# A nanobody against an MGMT family protein

The target, an MGMT family protein: MAKSPFFARIKADVLSIVANIPEGEVVTFRDIGAHLDVMPRHVAYILKMLDAEERAAFPAGRVVASDAAALDVARLPHGVPRQSGPANAPIARK

The starting nanobody (VHH), the binder in this account: QVQLVESGGGSAQPGGSLRLSCAVSGSISGIDSVGWFRQAPGKQRELVARIYRPGGNTNYADSVKGRFTISRDNGWNTVYLQSNSLKPEDSAVYYCNVKEWDRSGDSLDEYWGQGTQVTVSS

Predicted structure:
Amino acid sequence: MAKSPFFARIKADVLSIVANIPEGEVVTFRDIGAHLDVMPRHVAYILKMLDAEERAAFPAGRVVASDAAALDVARLPHGVPRQSGPANAPIARK
Amino acid sequence: QVQLVESGGGSAQPGGSLRLSCAVSGSISGIDSVGWFRQAPGKQRELVARIYRPGGNTNYADSVKGRFTISRDNGWNTVYLQSNSLKPEDSAVYYCNVKEWDRSGDSLDEYWGQGTQVTVSS
Repeated sequence: MAKSPFFARIKADVLSIVANIPEGEVVTFRDIGAHLDVMPRHVAYILKMLDAEERAAFPAGRVVASDAAALDVARLPHGVPRQSGPANAPIARK
Repeated sequence: QVQLVESGGGSAQPGGSLRLSCAVSGSISGIDSVGWFRQAPGKQRELVARIYRPGGNTNYADSVKGRFTISRDNGWNTVYLQSNSLKPEDSAVYYCNVKEWDRSGDSLDEYWGQGTQVTVSS
């Protein structure tokens, strides 16, 4: 995946969300992607490419592909505004 | 252009404390993280602690966990390393390190201070 100005911002937002996942809990790649209006595979890529220091600092292992008990990203105290949605593109054609 | 000025080094007795400061000037909106590294004579430079702007998350070397605390002011103008329960093996030159995204967002640039000496008597 190519990096861009949006990459740095999206990475920072992903890490802010991940930082707020409580120990013993998980969220899904899909829910993070939905919150940030990016594909779940972009979230997975960002987390896969973390270096050793970043992995020690951020609990990336709490992001999973699926889990019935996964927490809702929107309810975590990360402070990242929801970026997705028809509310922000009311005129856009499908 | 990020510029770094370390201060707060000096001599301490075993069990003592020092607080190191790193004054950071330049683009604050691009800062990814700030870290402290140290290098003792004849040894490789090693990470001591790093604080990340996303989430405020931290990483510590095992050798300093529970003794050292990295922190920053609200504006990321100054980053601190509170170094408690000092041991002779903590003696080293301590360097501030800033990682900042370039304008394109493609890569992280690293900036290093000139270092400040910490000496803990044996």

Residues are numbered sequentially along each chain, not by an antibody convention. All structures were modelled, and every verdict on binding was a prediction drawn from them rather than a measurement.

The site was largely helical and joined two stretches of the target, one from Ser4 to Ala19 and the other from Asp51 to Pro59. It offered the nonpolar surfaces of Phe7, Leu15, Phe58 and several alanines alongside the acids Asp51, Glu53 and Glu54.

In the binder's CDR2, Arg50 formed a salt bridge with target Glu53, while Tyr52, Pro54 and Asn57 gathered around target Phe58. In CDR3, Lys99 paired with target Asp51, and Trp101 lay against target Phe7, Ala8 and Lys11. Each candidate was made from, and compared with, the best design so far, called the template.

## R50D

The R50D substitution reduced predicted affinity for the target. Binder Arg50 had paired with target Glu53, and the aspartate variant could not be placed on the target with confidence. Reversing the charge presumably replaced an attraction with repulsion between two carboxylates. The starting design remained the template.

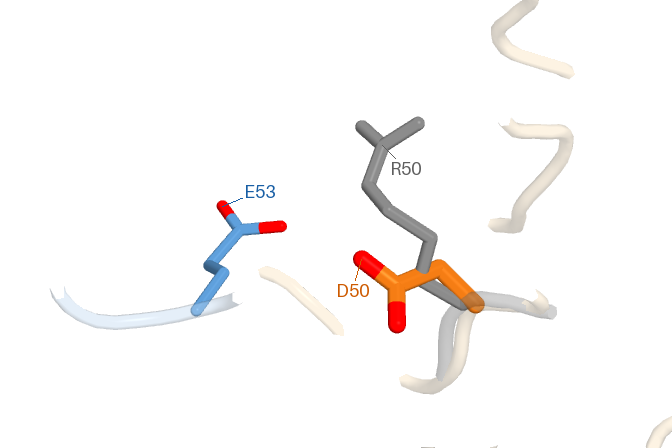
R50D is overlaid on the template's pose near target Glu53, with the old side chain gray, the new one orange and target residues blue. These views use one predicted model apiece and draw its polar contacts as dashes; only those that persist from model to model count as bonds in the text.

## R50E and Y52T

For predicted binding, R50E with Y52T was strongly detrimental. Binder Arg50 lost the charge needed to pair with target Glu53. Threonine also removed the ring of binder Tyr52, which had covered target Glu54, Ala57 and Phe58 while the tyrosine hydrogen-bonded to the Glu54 backbone. No reliable complex emerged, and either change could have contributed.

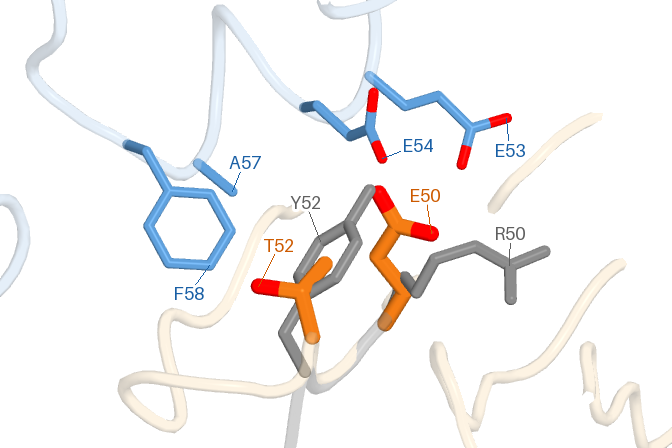
R50E and Y52T are overlaid on the template's pose beside target Glu53, Glu54, Ala57 and Phe58.

## Y52F

What Y52F did was boost predicted binding by a large margin. Binder Phe52 gave up the hydrogen bond to the target's Glu54 backbone, but kept its packing against Glu54, Ala57 and Phe58 and extended it to Glu53. Binder Arg50 now also lay against target Glu53, in addition to forming the salt bridge, while binder Asn57 lost touch with target Ala19.

The two rings differ only by a hydroxyl. A partly buried hydroxyl must shed water and meet strict bonding geometry, and here its removal seemingly let the ring settle better. This candidate became the template.

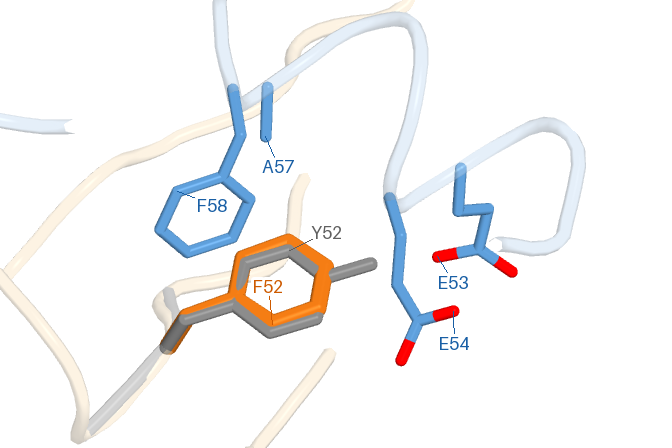
Y52F is shown with target Glu53, Glu54, Ala57 and Phe58.

## P54S

In the P54S variant, predicted recognition of the target was much poorer than in the template. Binder Pro54 had rested against target Ala12, Leu15 and Phe58. Serine kept the latter two contacts and hydrogen-bonded to the Ala12 backbone. That bond apparently could not compensate for losing proline's nonpolar ring and its restraint on the loop, and Pro54 was kept.

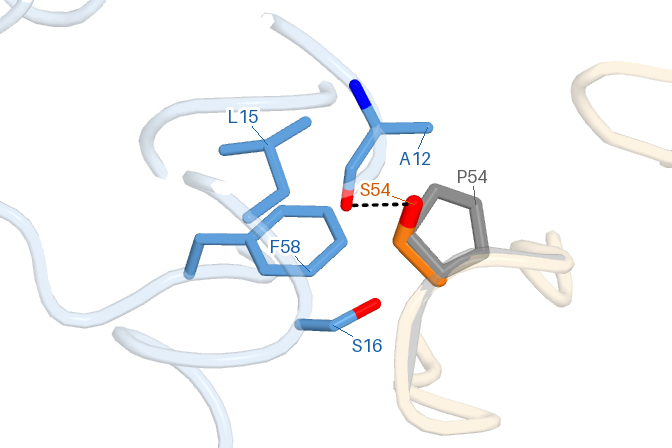
P54S is shown with target Ala12, Leu15, Ser16 and Phe58.

## T58Y and S104I

The T58Y and S104I substitutions together sharply reduced predicted affinity. Binder Thr58 had only grazed target Ala57, and binder Ser104 had brushed target Ser4 and Pro5. With both enlarged, the binding orientation became uncertain. Crowding or altered loop shape was possible, but such light contacts did not explain the loss or identify its source.

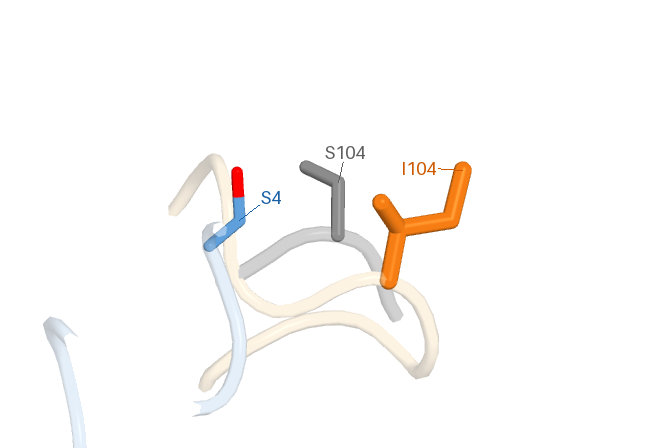
S104I is overlaid on the template's pose near target Ser4.

## F52N and G105Q

As far as modelled binding went, F52N with G105Q was highly detrimental. Asparagine put a small polar amide where binder Phe52 had spanned target Glu53, Glu54, Ala57 and Phe58. Glutamine added a side chain where binder Gly105 had skimmed target Ser4, Phe7 and Ala8. The candidate had no dependable pose, possibly through lost packing in one loop, crowding in the other, or both.

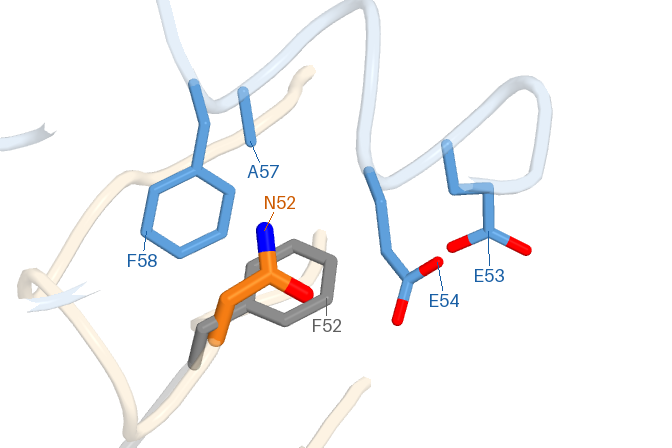
F52N is overlaid on the template's pose among target Glu53, Glu54, Ala57 and Phe58.

## F52M and S104Y

The effect of F52M with S104Y was to weaken predicted binding greatly, and no convincing complex was obtained. Methionine preserved the hydrophobic character of binder position 52, but offered target Ala57 and Phe58 a flexible chain in place of a flat ring. Binder Tyr104 meanwhile added bulk where serine had lightly met target Ser4 and Pro5. The two effects could not be separated.

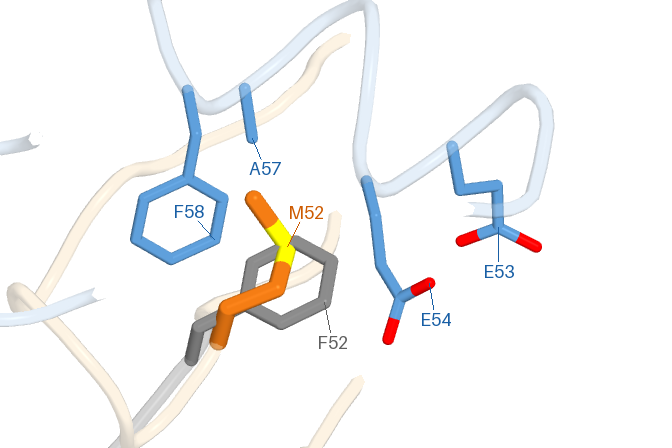
F52M is overlaid on the template's pose beside target Glu53, Glu54, Ala57 and Phe58.

## F52Y and P54Y

With F52Y and P54Y, computed recognition fell far below that of the template. The first restored the hydroxyl already disfavored at binder position 52. The second put a large aromatic group where binder Pro54 had fitted against target Ala12, Leu15 and Phe58. The pose became unreliable, whereas the starting design had docked with Tyr52, which suggested that Tyr54 added a difficulty of its own.

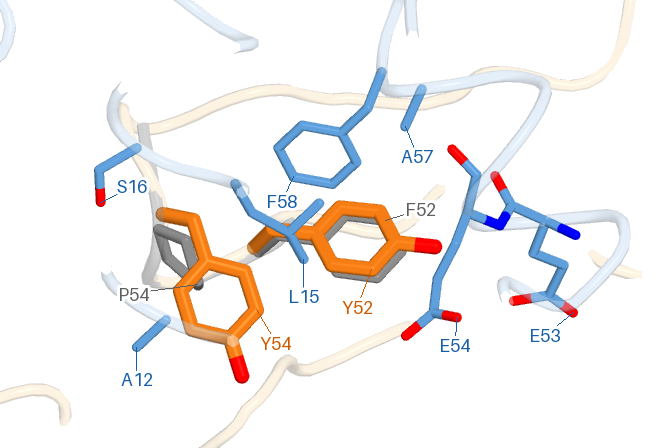
F52Y and P54Y are shown with target Ala12, Leu15, Ser16, Glu53, Glu54, Ala57 and Phe58.

## F52Y and N57S

The F52Y and N57S substitutions lowered predicted affinity substantially. Binder Ser57 reproduced the asparagine's contacts, hydrogen-bonding to the backbone of target Ala57 and packing against Ala57 and Phe58. Binder Tyr52, however, did not regain its original hydrogen bond, and neither it nor binder Arg50 retained packing on target Glu53. The return of the hydroxyl may have accounted for much of the loss, although serine's share was unknown.

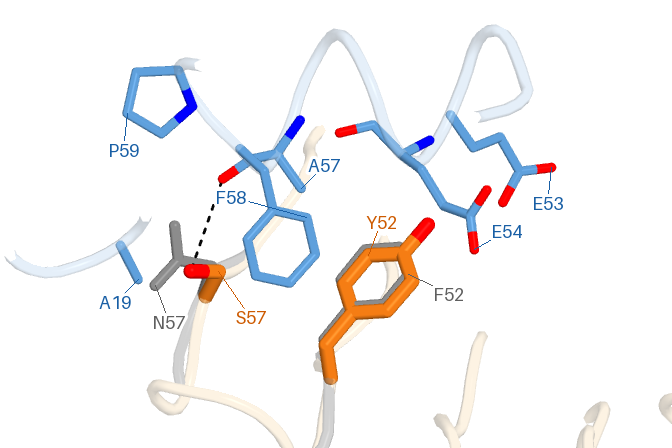
F52Y and N57S are shown with target Ala19, Glu53, Glu54, Ala57, Phe58 and Pro59.

## G55I

In terms of predicted binding, G55I was very detrimental. Binder Gly55 had made only glancing contact with target Ser16 and Ala19. Isoleucine packed against both, but binder Asn57 stopped packing against target Ala57. Glycine permits backbone angles that a β-branched residue resists, so the new contacts may have come at the price of a strained CDR2 turn.

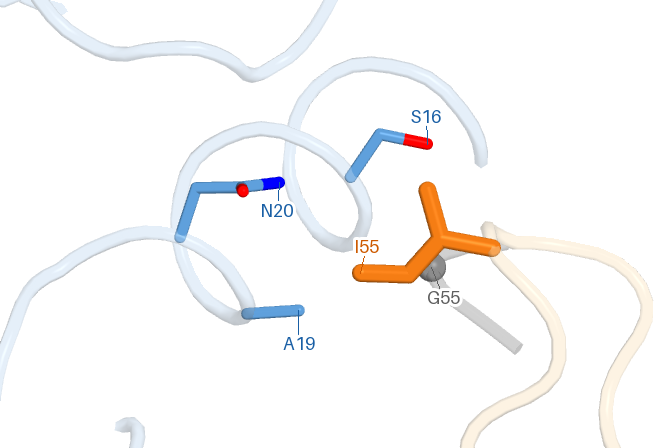
G55I is shown with target Ser16, Ala19 and Asn20.

## F52P

What F52P did was cut predicted binding severely, leaving the placement of the binder unresolved. Proline could hardly cover the surface that binder Phe52 had occupied on target Glu53, Glu54, Ala57 and Phe58. It also removed a backbone NH and may have distorted the entry into the loop.

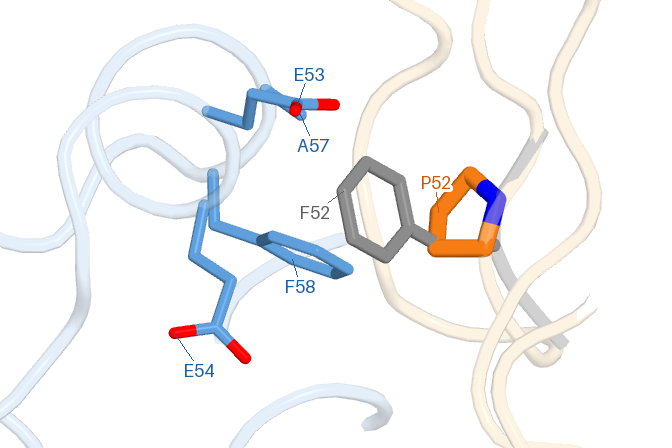
F52P is overlaid on the template's pose near target Glu53, Glu54, Ala57 and Phe58.

## P54G

The P54G variant was predicted to recognize the target far less well than the template. Where binder Pro54 had packed against target Ala12, Leu15 and Phe58, glycine only skirted those residues and Ser16. The binder shifted, its Asn57 losing packing on target Ala57 and its Trp101 on target Lys11. As with serine, the result suggested that proline supplied both a nonpolar surface and the stiffness to hold the loop in register.

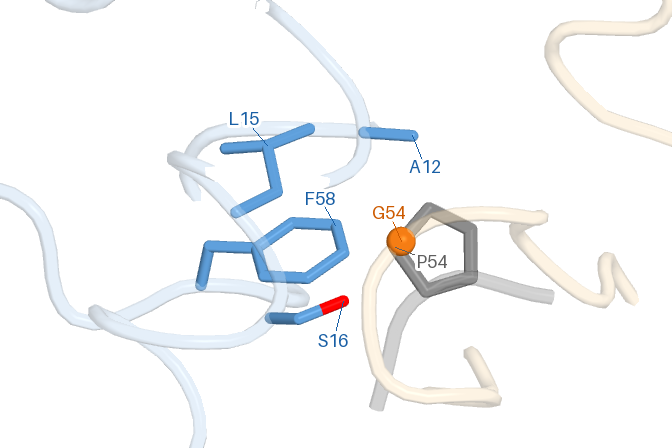
P54G is shown with target Ala12, Leu15, Ser16 and Phe58.

## R50Y

The R50Y substitution greatly reduced predicted affinity and gave no trustworthy pose. Binder Arg50 had both packed against target Glu53 and paired with its charge. Tyrosine offered bulk but could form no salt bridge. Since a neutral replacement fared poorly too, the position seemed to need arginine's charge and reach, beyond merely avoiding an acid.

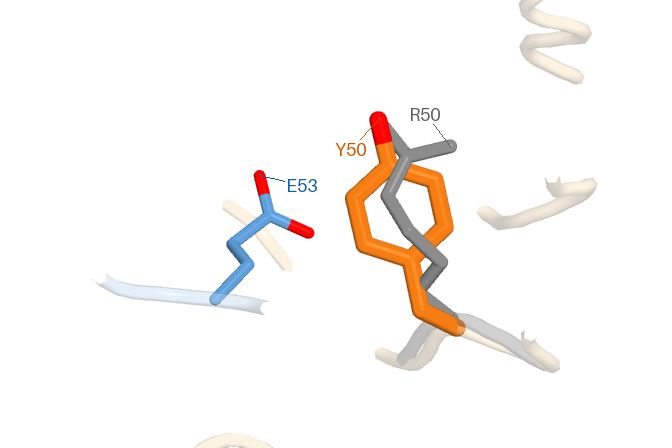
R50Y is overlaid on the template's pose beside target Glu53.

## G105L

For modelled binding, G105L was strongly detrimental. Binder Gly105 had passed close to target Ser4, Phe7 and Ala8, and with leucine no well-supported complex formed. The slight contact at this glycine probably did not signify empty space: a side chain could obstruct the loop's approach to the helix or change its conformation.

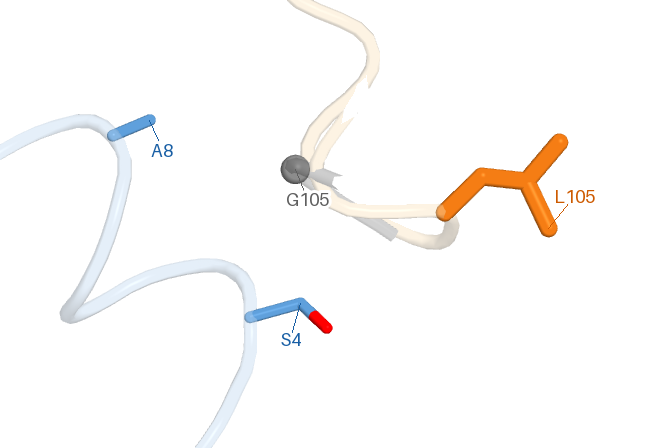
G105L is overlaid on the template's pose near target Ser4 and Ala8.

## N57Y

The effect of N57Y was a large drop in predicted binding. Binder Asn57 had hydrogen-bonded to the backbone of target Ala57 while lying against Ala57 and Phe58. With tyrosine, the docking was in doubt. Its hydroxyl sits much farther from the main chain than asparagine's amide, so it probably could not make the same short link.

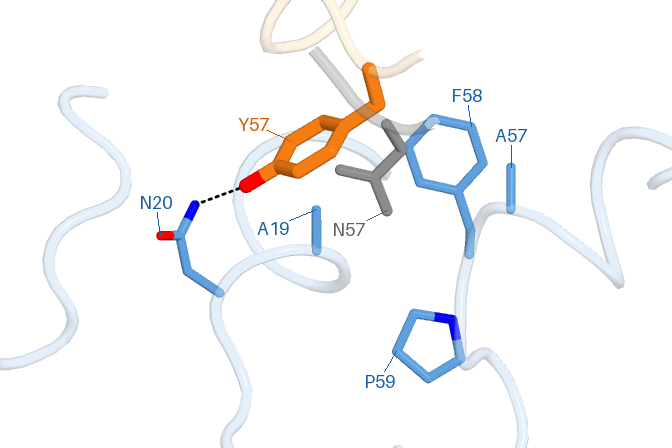
N57Y is shown with target Ala19, Asn20, Ala57, Phe58 and Pro59.

## S104M and G105D

With S104M and G105D, predicted recognition was much poorer than in the template. Both binder residues had lightly touched the start of the target's first helix, between Ser4 and Ala8, and the enlarged pair yielded no secure pose. The result fitted a preference for small residues in this part of CDR3, without showing which substitution mattered more.

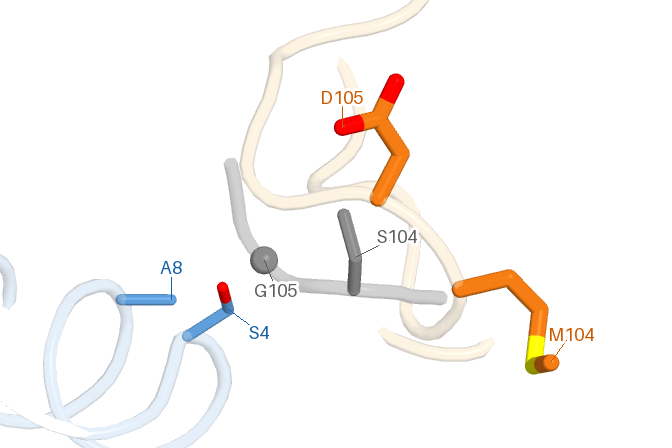
S104M and G105D are overlaid on the template's pose near target Ser4 and Ala8.

## D106S and E110N

The D106S and E110N substitutions enhanced predicted affinity for the target. Binder position 106 only brushed target Ser4 in both the template and the candidate, and position 110 made no lasting contact in either. The new interaction arose nearby, where the backbone of binder Gly105 hydrogen-bonded to that of target Ala8.

Removing two negative charges may have let CDR3 settle against the helix, or eased repulsion from the acidic part of the site. Neither substitution could be credited alone, and both were carried into the new template.

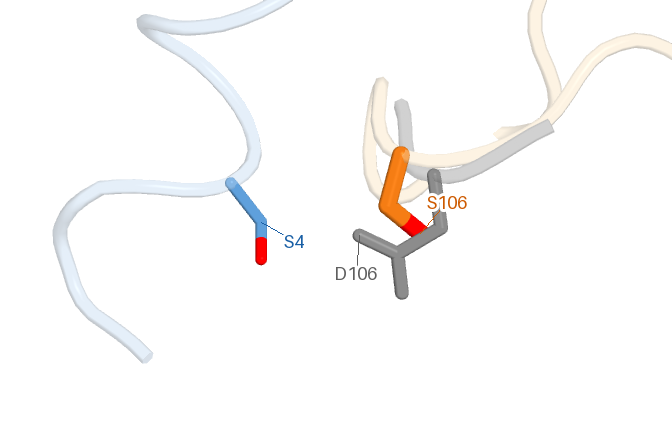
D106S is shown with target Ser4.

## N57G

As far as predicted binding went, N57G was highly detrimental, and the binder could no longer be positioned reliably. Glycine removed the side chain with which binder Asn57 had engaged the backbone of target Ala57 and packed against Ala57 and Phe58. Taken with the tyrosine result, this suggested a need for a compact polar group.

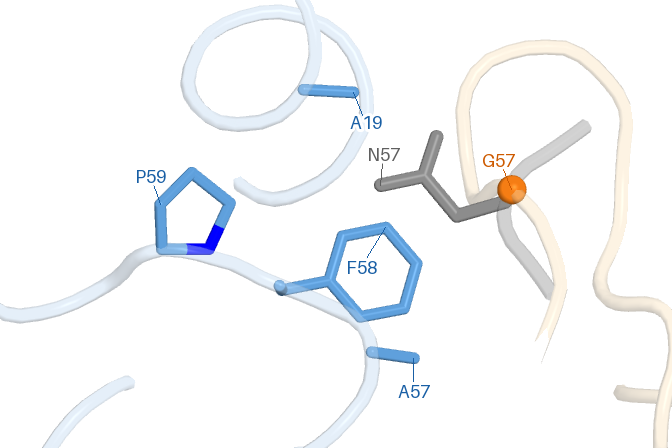
N57G is overlaid on the template's pose beside target Ala19, Ala57, Phe58 and Pro59.

## F52L

What F52L did was reduce predicted binding steeply, with no credible pose resulting. Leucine is hydrophobic, but shorter than phenylalanine and branched rather than flat. It presumably could not reproduce binder Phe52's broad contact with target Glu53, Glu54, Ala57 and Phe58, which indicated that shape mattered as well as hydrophobicity.

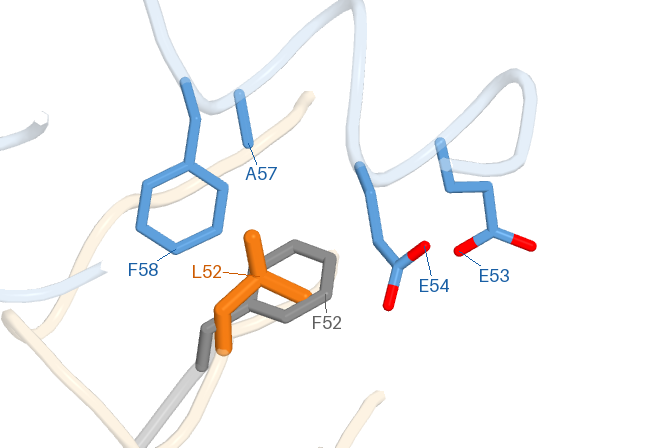
F52L is overlaid on the template's pose among target Glu53, Glu54, Ala57 and Phe58.

## The final design

The best design carried Y52F, D106S and E110N: QVQLVESGGGSAQPGGSLRLSCAVSGSISGIDSVGWFRQAPGKQRELVARIFRPGGNTNYADSVKGRFTISRDNGWNTVYLQSNSLKPEDSAVYYCNVKEWDRSGSSLDNYWGQGTQVTVSS

It was predicted to bind far better than the starting nanobody, and its interface was modelled with confidence.

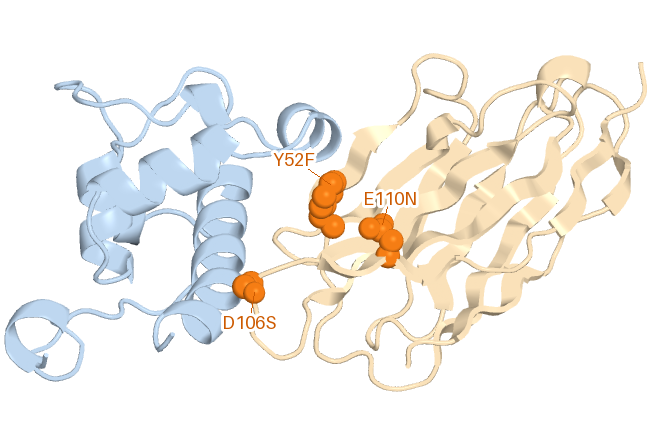
The final complex is shown with the target pale blue, the binder pale orange and the side chains that differ from the start as orange spheres.

## What the target wants from a binder

The predictions favored a closely fitted CDR2. Binder position 50 called for a long, positive side chain facing target Glu53, and position 52 for an aromatic ring without a hydroxyl, spanning target Glu53, Glu54, Ala57 and Phe58. Proline suited binder position 54, against target Ala12, Leu15 and Phe58, followed by glycine at 55. Asparagine at binder position 57 provided a short polar link to the backbone of target Ala57.

In CDR3, the models favored binder Gly105 close to target Ala8, and neutral polar residues at 106 and 110, tested only as a pair. Binder Lys99 with target Asp51, Trp101 on target Phe7, Ala8 and Lys11, and framework Leu47 on target Glu53 completed the interface. These were never varied, nor was binder Asp32, which remained near the like charge of target Glu54.

The predictions argued against losing the positive charge at binder position 50, replacing the ring at 52 or the proline at 54, and adding bulk at 55, 57 or 105. Larger residues at 58 and 104 were also suspect, though seen only in combinations. At this site, a new hydrogen bond or added contact was not enough in itself, and appeared to help only when the fit of the surrounding loop was preserved.